The target is nitrogen regulatory protein P-II from Alphaproteobacteria: MSISATQRVRIEILVDAPLVRLVVATAKEAGVTGYTLVRALGGEGAGGAWREDRVTGAADTKMIFLSVTTTEVADQLVEAFTPLLDSHRLIVWRSMVEVIRSEKF

The starting antibody Fv, numbered sequentially along each chain (H: heavy, L: light; unprefixed residues are the target's): VH: EVQLVESGGGLVQPGGSLRLSCAASGFDLGDYIMHWVRQAPGKGLEWVASIIVGTGTAYYADSVKGRFTISADTSKNTAYLQMNSLRAEDTAVYYCARLPLYYSSNNNKPRDYWGQGTLVTVSS VL: DIQMTQSPSSLSASVGDRVTITCRASQDVGNKLAWYQQKPGKAPKLLIYSAYYRASGVPSRFSGSRSGTDFTLTISSLQPEDFATYYCQQVDSKKIRFTFGQGTKVEIK

Modelled complex:
């Protein structure tokens, strides 16, 4: 079966849970129409280990904001969060992906 | 409809304190960054403070650091500016605002929202 | 801190005139500059964002431009409703900090 594939940008933002509301609101303003929030179970970085399964406040919980969107919208979203990168330990990454769509595209 | 309404301005003596309120409607304050901007009579605009409402993280202009505290109460959908150790140069109309974060593209046209302002007069 | 130096502080013009207002940033701010319009007794209103682009509902006679750290607002043909004070405003691209220029009052001649 021949399926037309469309290139898009997958953007992911690792963020502390209290900040996720601002990330979602800003993404909508930048033109993101669909996103998924993924709860992170734990990890380790330069600041040490962290885990969701501890009894902790909301500030210790991390979320990944995930969206597959156009290059233009992804660029706007990165620009919107630039002022917060240093102050709020946002980790932002992007990749080019092919989106497989049925004959509706 | 988005609306912002400031209140709590008035006449206060130097060294006194005052708390301004910014009641928001038409959106959840917890989703945004809120700002206070002031304007002395006959003068220009001066940024005063900002808060990331979700985290409570606050930022201040050097002219007000240590004297002013910005805060928000999401259950009342209201932002606040606590002003202590007031000086004559703090006399101004105080606006609360919701301003866009991004300024890099013409893809979506951003919208600013401002209250009507509340006057604070610091005078003996 | 980033300083914004706005000039002129005031100008007088007639309906139909071309008006140019300048802001200089004390350091490179990229395109993170906005222009606001304020009429007496009213809150400011966003006019230009990202140095170049008109906000929603802003007439095409308003345009913004940039050369390095110098930013310009141009009104190509001044209208009666354009008599106001104009401010440039900068957002620090690396932290939450806002700076306004001193303002330019545009008065009827």
């Amino acid at each position: 079966m021949s399926i037309s594939a469309t290139q898009r940008v997958r953007i992911e933002i690792l963020v502390d849970a209290p900040l996720v509301r601002l990330v979602v609101a800003t993404a909508k303003e930048a033109g993101v129409t669909g996103y998924t929030l993924v709860r992170a179970l734990g990890g380790e970085g330069a600041g040490g280990a962290w885990r969701e399964d501890r009894v902790t406040g909301a500030a210790d919980t991390k979320m990944i904001f995930l969206s597959v969107t156009t290059t233009e919208v992804a660029d706007q979203l990165v620009e919107a969060f630039t002022p917060l990168l240093d102050s709020h330990r946002l980790i932002v990454w992007r990749s080019m992906v092919e989106v497989i769509r049925s004959e509706k595209f | 409809e988005v609306q912002l309404v400031e209140s709590g301005g008035g006449l206060v003596q130097p060294g006194g304190s005052l708390r301004l309120s910014c009641a928001a409607s038409g959106f959840d304050l917890g989703d945004y960054i809120m700002h206070w901007v002031r304007q002395a009579p006959g003068k220009g605009l001066e940024w005063v403070a900002s808060i990331i409402v979700g985290t409570g993280t606050a930022y201040y202009a050097d002219s007000v650091k240590g004297r002013f505290t910005i805060s928000a109460d999401t259950s009342k959908n209201t932002a606040y500016l606590q002003m202590n150790s007031l000086r004559a140069e703090d006399t101004a109309v105080y606006y609360c605002a919701r301003l866009p974060l991004y300024y890099s593209s013409n893809n979506n046209k951003p919208r600013d929202y401002w209250g009507q302002g509340t006057l604070v007069t610091v005078s003996s | 801190d980033i300083q914004m130096t706005q000039s002129p502080s005031s100008l007088s013009a007639s309906v139909g005139d071309r008006v140019t207002i300048t802001c200089r940033a004390s350091q490179d701010v990229g395109n993170k500059l906005a222009w606001y319009q304020q009429k007496p007794g009213k809150a400011p209103k966003l006019l230009i964002y990202s140095a170049y682009y008109r906000a929603s509902g802003v007439p095409s006679r308003f345009s913004g431009s940039r050369s390095g750290t110098d930013f310009t607002l141009t009104i190509s043909s001044l209208q009666p409703e354009d008599f106001a004070t104009y401010y440039c405003q900068q957002v620090d691209s690396k932290k939450i900090r806002f700076t306004f220029g001193q303002g330019t009052k545009v008065e009827i001649k």

All structures and effects on binding here are computed predictions, not measurements.

## Design 1

The variant with H:Tyr32 to Phe, H:Thr55 to Arg and L:Lys95 to Ser trails the starting parent badly in predicted binding. In the parent, H:Tyr32 rests on Ala25, H:Thr55 covers Pro18 and Leu19, and L:Lys95 grazes Pro83. The variant has no reliable pose, but a long, charged arginine may suit that nonpolar patch poorly.

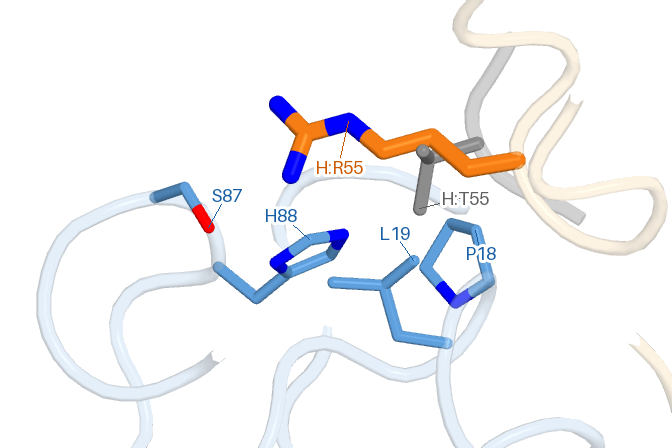
H:Thr55 to Arg near Pro18, Leu19 and His88, with the old side chain gray, the new one orange and target residues blue. Throughout, dashed lines are the polar contacts of just the one model drawn; the discussion ignores those that don't recur across predictions.

## Design 2

For H:Asp31 to Gly, H:Ile33 to Arg and H:Gly54 to Arg, the computed call is strongly unfavorable. The parent's H:Asp31 forms a salt bridge with Arg21, H:Ile33 packs against Leu22, and H:Gly54 skims Pro18. No dependable pose emerges. Removing an acid while adding positive charge near Arg21 is a plausible cause.

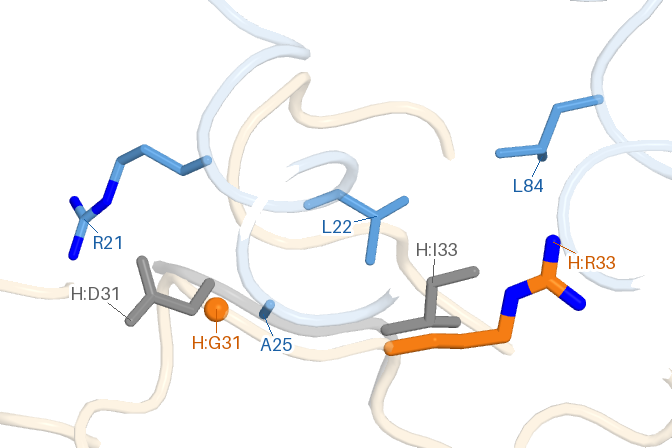
H:Asp31 to Gly and H:Ile33 to Arg, overlaid on the parent's pose near Arg21 and Leu22.

## Design 3

With H:Tyr32 to Leu, H:Asn108 to Lys and L:Ser93 to Thr, predicted binding worsens sharply. The original residues, respectively, pack on Ala25, hydrogen-bond to the Glu29 backbone, and brush Thr82 and Pro83. Lysine might not reproduce asparagine's short-range bond, though the pose is too uncertain to tell.

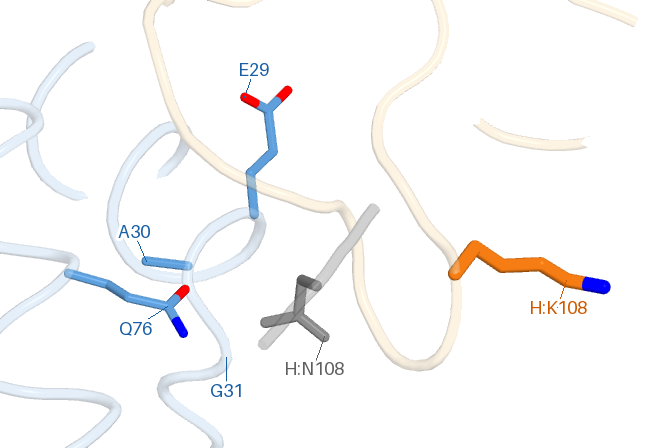
H:Asn108 to Lys, overlaid on the parent's pose near Glu29 and Ala30.

## Design 4

If the binder takes on H:Tyr59 to Leu, H:Arg98 to Leu and L:Ser93 to Ala, its engagement is expected to be severely impaired. H:Tyr59 only grazes Ser87 and His88, and L:Ser93 is similarly peripheral, but H:Arg98 pairs with Glu29. Leucine cannot form that salt bridge, making it the leading suspect, although the variant cannot be placed reliably.

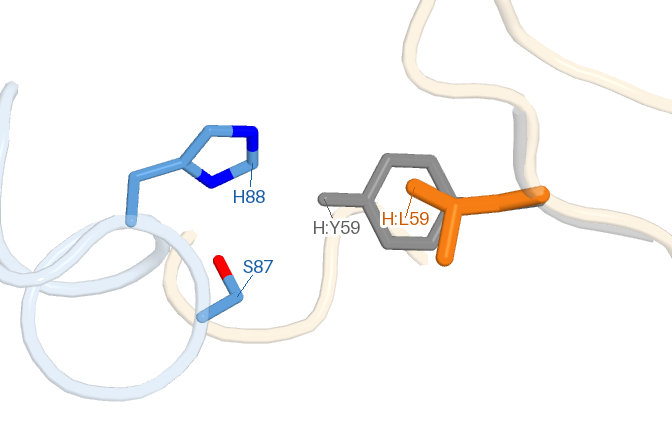
H:Tyr59 to Leu, overlaid on the parent's pose near Ser87 and His88.

## Design 5

Modelled binding with H:Ile52 to Tyr, H:Thr55 to Val and H:Ser105 to Tyr falls far behind the parent's. H:Ile52 sits against Leu19 and His88, next to H:Thr55, while H:Ser105 hydrogen-bonds to Gln76. The new pose is unresolved, but bulky rings may crowd both sites.

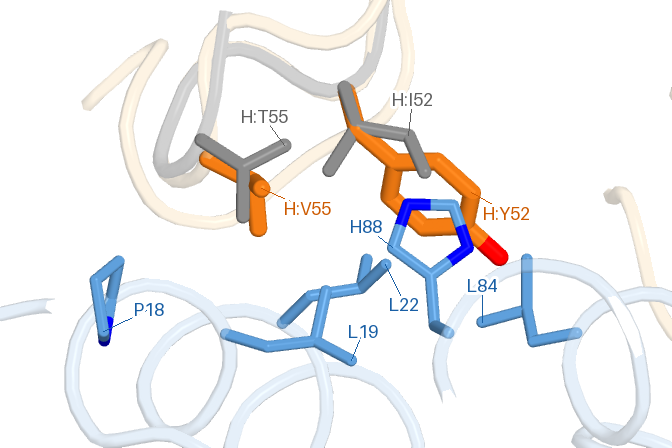
H:Thr55 to Val and H:Ile52 to Tyr, overlaid on the parent's pose near Pro18, Leu19 and His88.

## Design 6

H:Asp31 to Ser, H:Tyr32 to Thr and H:Thr55 to Phe together draw a very unfavorable prediction. Serine lacks the charge that pairs with Arg21, threonine offers Ala25 less surface, and phenylalanine adds bulk by Pro18 and Leu19. Without a trustworthy pose, any of these could be responsible.

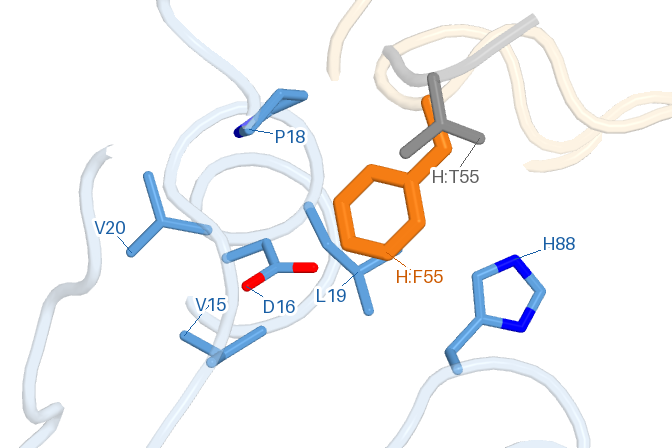
H:Thr55 to Phe, overlaid on the parent's pose near Pro18, Leu19 and His88.

## Design 7

Computed binding with H:Ile33 to Trp, H:Ser104 to Glu and L:Lys94 to Trp deteriorates greatly. In the parent, H:Ile33 meets Leu22, H:Ser104 lies at the edge of Gln76 and Glu79, and L:Lys94 skims Pro83. The variant finds no convincing placement, perhaps because the tryptophans are too large or the new acid repels Glu79.

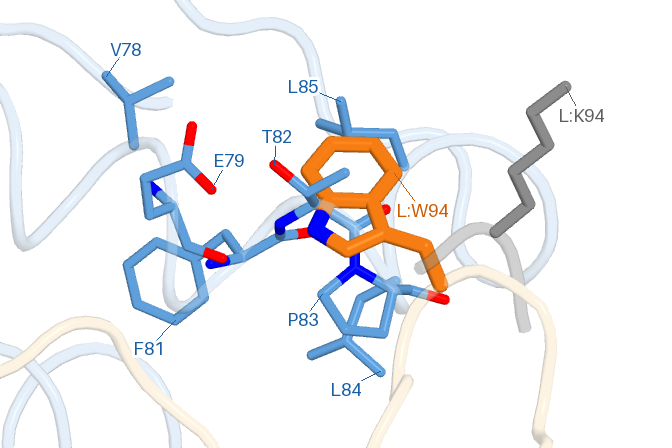
L:Lys94 to Trp, overlaid on the parent's pose near Thr82 and Pro83.

## Design 8

If the binder adopts H:Thr55 to Asp, H:Ser104 to Ala and L:Lys32 to Arg, its engagement is predicted to be enhanced. L:Arg32 keeps lysine's hydrogen bond to the Glu79 backbone, adds a salt bridge with that residue, packs on Glu79 and Thr82, and hydrogen-bonds to Thr82. Its broad guanidinium group can serve several partners at once.

H:Asp55 lets go of Pro18, stays on Leu19 and pairs with Arg89, while H:Ala104 only brushes Glu29 and Gln76. H:Ile52 and H:Thr57 lose their hold on His88. The new charge pairs plausibly outweigh that loss, though neither is tested alone. This design becomes the parent.

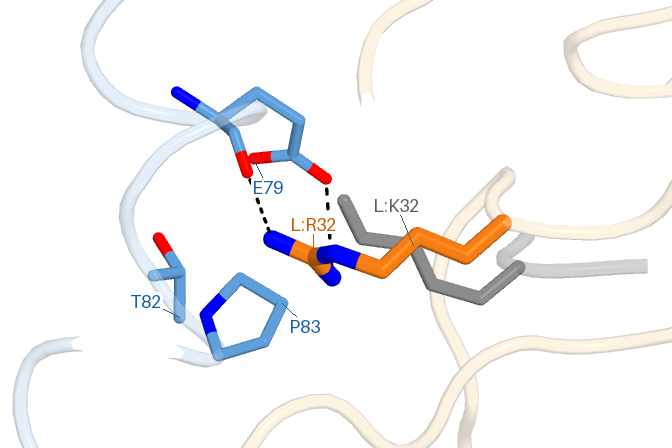
L:Lys32 to Arg beside Glu79, Thr82 and Pro83.

## Design 9

The variant with H:Gly54 to Trp, H:Asp55 to Tyr and H:Tyr102 to Arg lags far behind the parent in predicted binding. The parent's H:Tyr102 spreads across Thr26, Glu29, Ala30, Gln76, Glu79 and Ala80. No reliable pose results, but arginine probably replaces that ring poorly. The other replacements add bulk near Pro18 and remove the acid facing Arg89.

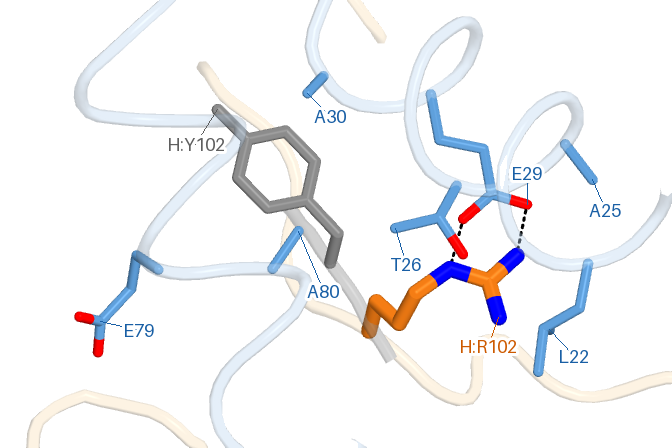
H:Tyr102 to Arg near Thr26, Glu29, Glu79 and Ala80.

## Design 10

The computed verdict on H:Ser105 to Arg, H:Lys109 to Leu and L:Asp92 to Ser is favorable. H:Ser105 only grazes Gln76 in the parent, whereas H:Arg105 hydrogen-bonds to it through its own backbone. H:109 has no lasting target contact either way, L:92 still skims Pro83, and L:Arg32 loses its bond to Thr82.

These small shifts do not clearly explain the gain. Adding a base and removing an acid may suit the target's acidic surface around Glu79. All three replacements carry forward into the new parent.

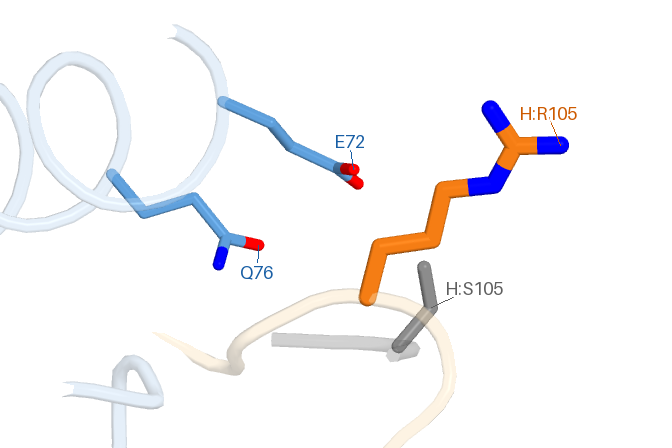
H:Ser105 to Arg beside Glu72 and Gln76.

## Design 11

With H:Gly30 to Leu, H:Ile33 to Thr and H:Gly54 to Ile, modelled binding drops steeply. The glycines lie just off Arg21 and Pro18, and H:Ile33 packs on Leu22. The variant's placement is uncertain. Branched side chains may strain loops that favor glycine, and threonine gives Leu22 less hydrophobic surface.

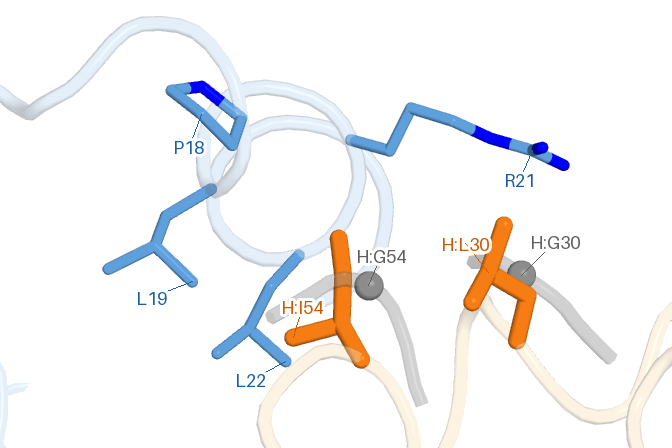
H:Gly54 to Ile and H:Gly30 to Leu near Pro18 and Arg21.

## Design 12

Should the binder take on H:Gly54 to Gln, H:Leu101 to Trp and H:Arg105 to Lys, its engagement is expected to be impaired. H:Gln54 now packs on Pro18 and Arg21, and H:Lys105 retains the backbone bond to Gln76. H:Trp101 trades leucine's contact with Leu84 for packing on Leu22 and Thr26 and a hydrogen bond to the Ala80 backbone.

L:Arg32 gains packing on Glu79, but H:Tyr102 slides from Gln76 and Glu79 to Thr26, and H:Ala104 leaves Ala30. The larger ring may displace its CDR-H3 neighbors, so new contacts need not mean a better fit.

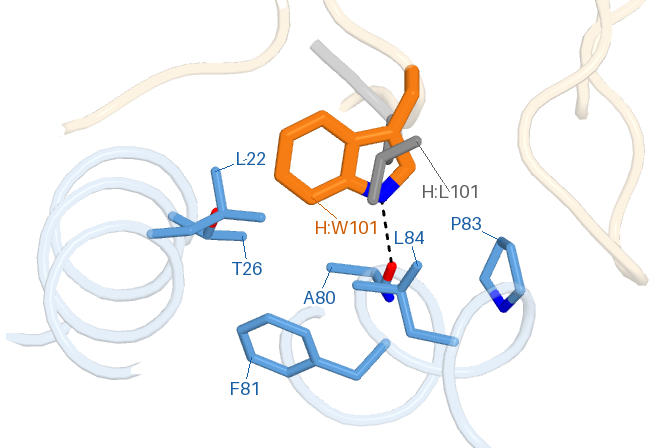
H:Leu101 to Trp among Leu22, Thr26, Ala80 and Leu84.

## Design 13

Predicted binding with H:Asp55 to Val, H:Tyr102 to Phe and H:Asn106 to Glu falls well short of the parent's, a large loss. In this parent, H:Asp55 packs on Pro18 and hydrogen-bonds to His88; valine covers Pro18 and Leu19 but cannot make that bond. H:Phe102 only grazes Glu79 and Ala80, where tyrosine packs on both and on Gln76, so the hydroxyl may help seat the ring. H:Glu106 brings an acid to the edge of Glu72, and H:Leu101 loses Leu84.

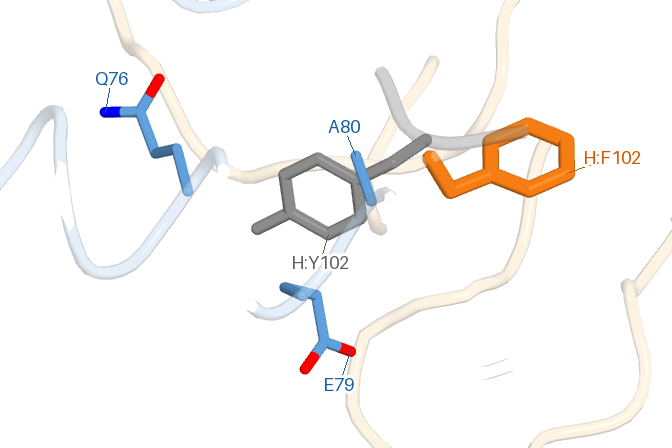
H:Tyr102 to Phe beside Gln76, Glu79 and Ala80.

## Design 14

For H:Tyr102 to Ile, L:Arg32 to Leu and L:Lys95 to Pro, the prediction is heavily unfavorable. H:Ile102 keeps Ala80 but leaves Gln76 and Glu79 for Thr26, Glu29, Ala30 and Leu77. L:Leu32 packs on Glu79 and Thr82 without arginine's salt bridge or hydrogen bond, and L:Pro95 meets Asp86 instead of Pro83.

H:Tyr59 gains bonds to Asp86 and Arg89, and H:Asp55 reaches Leu19, while H:Leu101 loses Leu84. The gains apparently cannot replace the grip around Glu79.

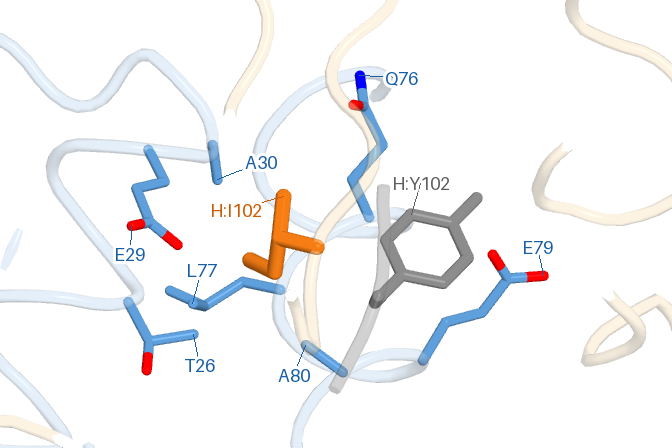
H:Tyr102 to Ile among Thr26, Glu29, Ala30, Leu77 and Ala80.

## Design 15

Computed binding with H:Ile33 to Val, H:Arg105 to Pro and L:Ile96 to Pro worsens greatly. H:Val33 still packs on Leu22. H:Pro105 touches Gln76, but the backbone hydrogen bond is gone, and L:Pro96 gives up isoleucine's packing on Leu84. The prolines seem the likelier culprits, since they lack a backbone NH and constrain their loops.

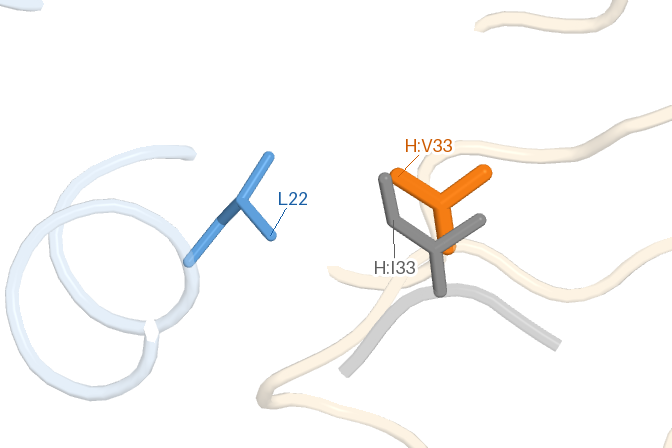
H:Ile33 to Val beside Leu22.

## Design 16

If the binder takes on H:Tyr32 to Glu, H:Tyr102 to Trp and L:Ser92 to Phe, its engagement is predicted to suffer badly. H:Glu32 swaps packing on Ala25 for a probably repulsive approach to Glu29. H:Trp102 keeps Ala80 but shifts from Gln76 and Glu79 to Thr26 and Glu29, and L:Phe92 loses the light touch on Pro83.

L:Arg32 also loses its salt bridge, and H:Ala104 leaves Ala30. New packing by H:Asp31 on Ala25, H:Asp55 on Leu19 and L:Lys94 on Asp86 does not appear to compensate.

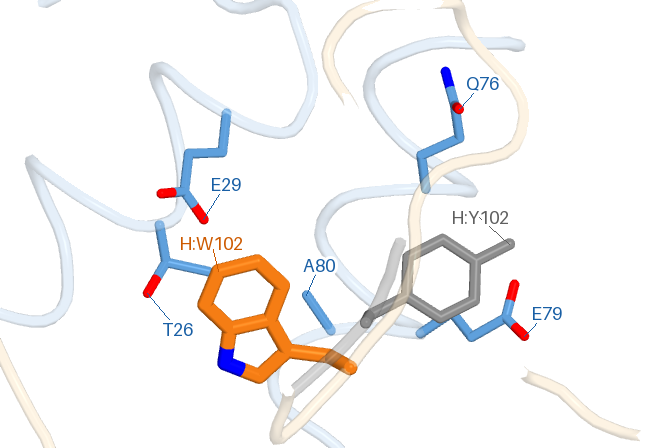
H:Tyr102 to Trp near Thr26, Glu29, Glu79 and Ala80.

## What this target wants

Design 10 is the best overall, with a confidently modelled interface and far better predicted binding than the start. It carries H:Asp55, H:Ala104, H:Arg105, H:Leu109, L:Arg32 and L:Ser92.

Its sequence: VH: EVQLVESGGGLVQPGGSLRLSCAASGFDLGDYIMHWVRQAPGKGLEWVASIIVGDGTAYYADSVKGRFTISADTSKNTAYLQMNSLRAEDTAVYYCARLPLYYARNNNLPRDYWGQGTLVTVSS VL: DIQMTQSPSSLSASVGDRVTITCRASQDVGNRLAWYQQKPGKAPKLLIYSAYYRASGVPSRFSGSRSGTDFTLTISSLQPEDFATYYCQQVSSKKIRFTFGQGTKVEIK

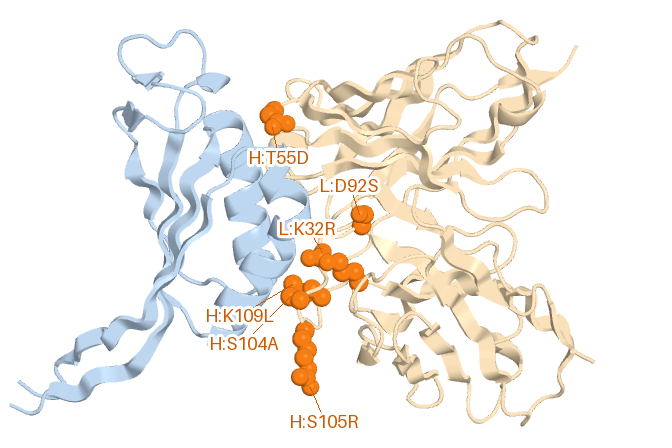
The final complex, with the target pale blue, the binder pale orange and side chains that differ from the start as orange spheres.

The predictions favor complementary charges on this mostly helical surface: H:Asp28 and H:Asp31 against Arg21, H:Arg98 and H:Arg111 against Glu29, and L:Arg32 against Glu79. They also favor hydrogen bonds from small polar H:Asp55 and H:Thr57 to His88, and from the H:Arg105 backbone to Gln76.

For packing, they favor medium aliphatic side chains, with H:Ile52 on Leu19, H:Ile33 on Leu22, and H:Leu101 and L:Ile96 on Leu84. Small H:Ala104 fits against Ala30. Tyrosine is preferred at H:32, over Ala25, and at H:102, across Gln76, Glu79 and Ala80.

The designs predicted to lose ground suggest avoiding side chains at H:Gly54, bulk at H:33, H:55 or H:101, acids near the target's glutamates, prolines in the contacting loops, and removal of salt bridges. Because every design changes several residues together, these single-position preferences remain inferences.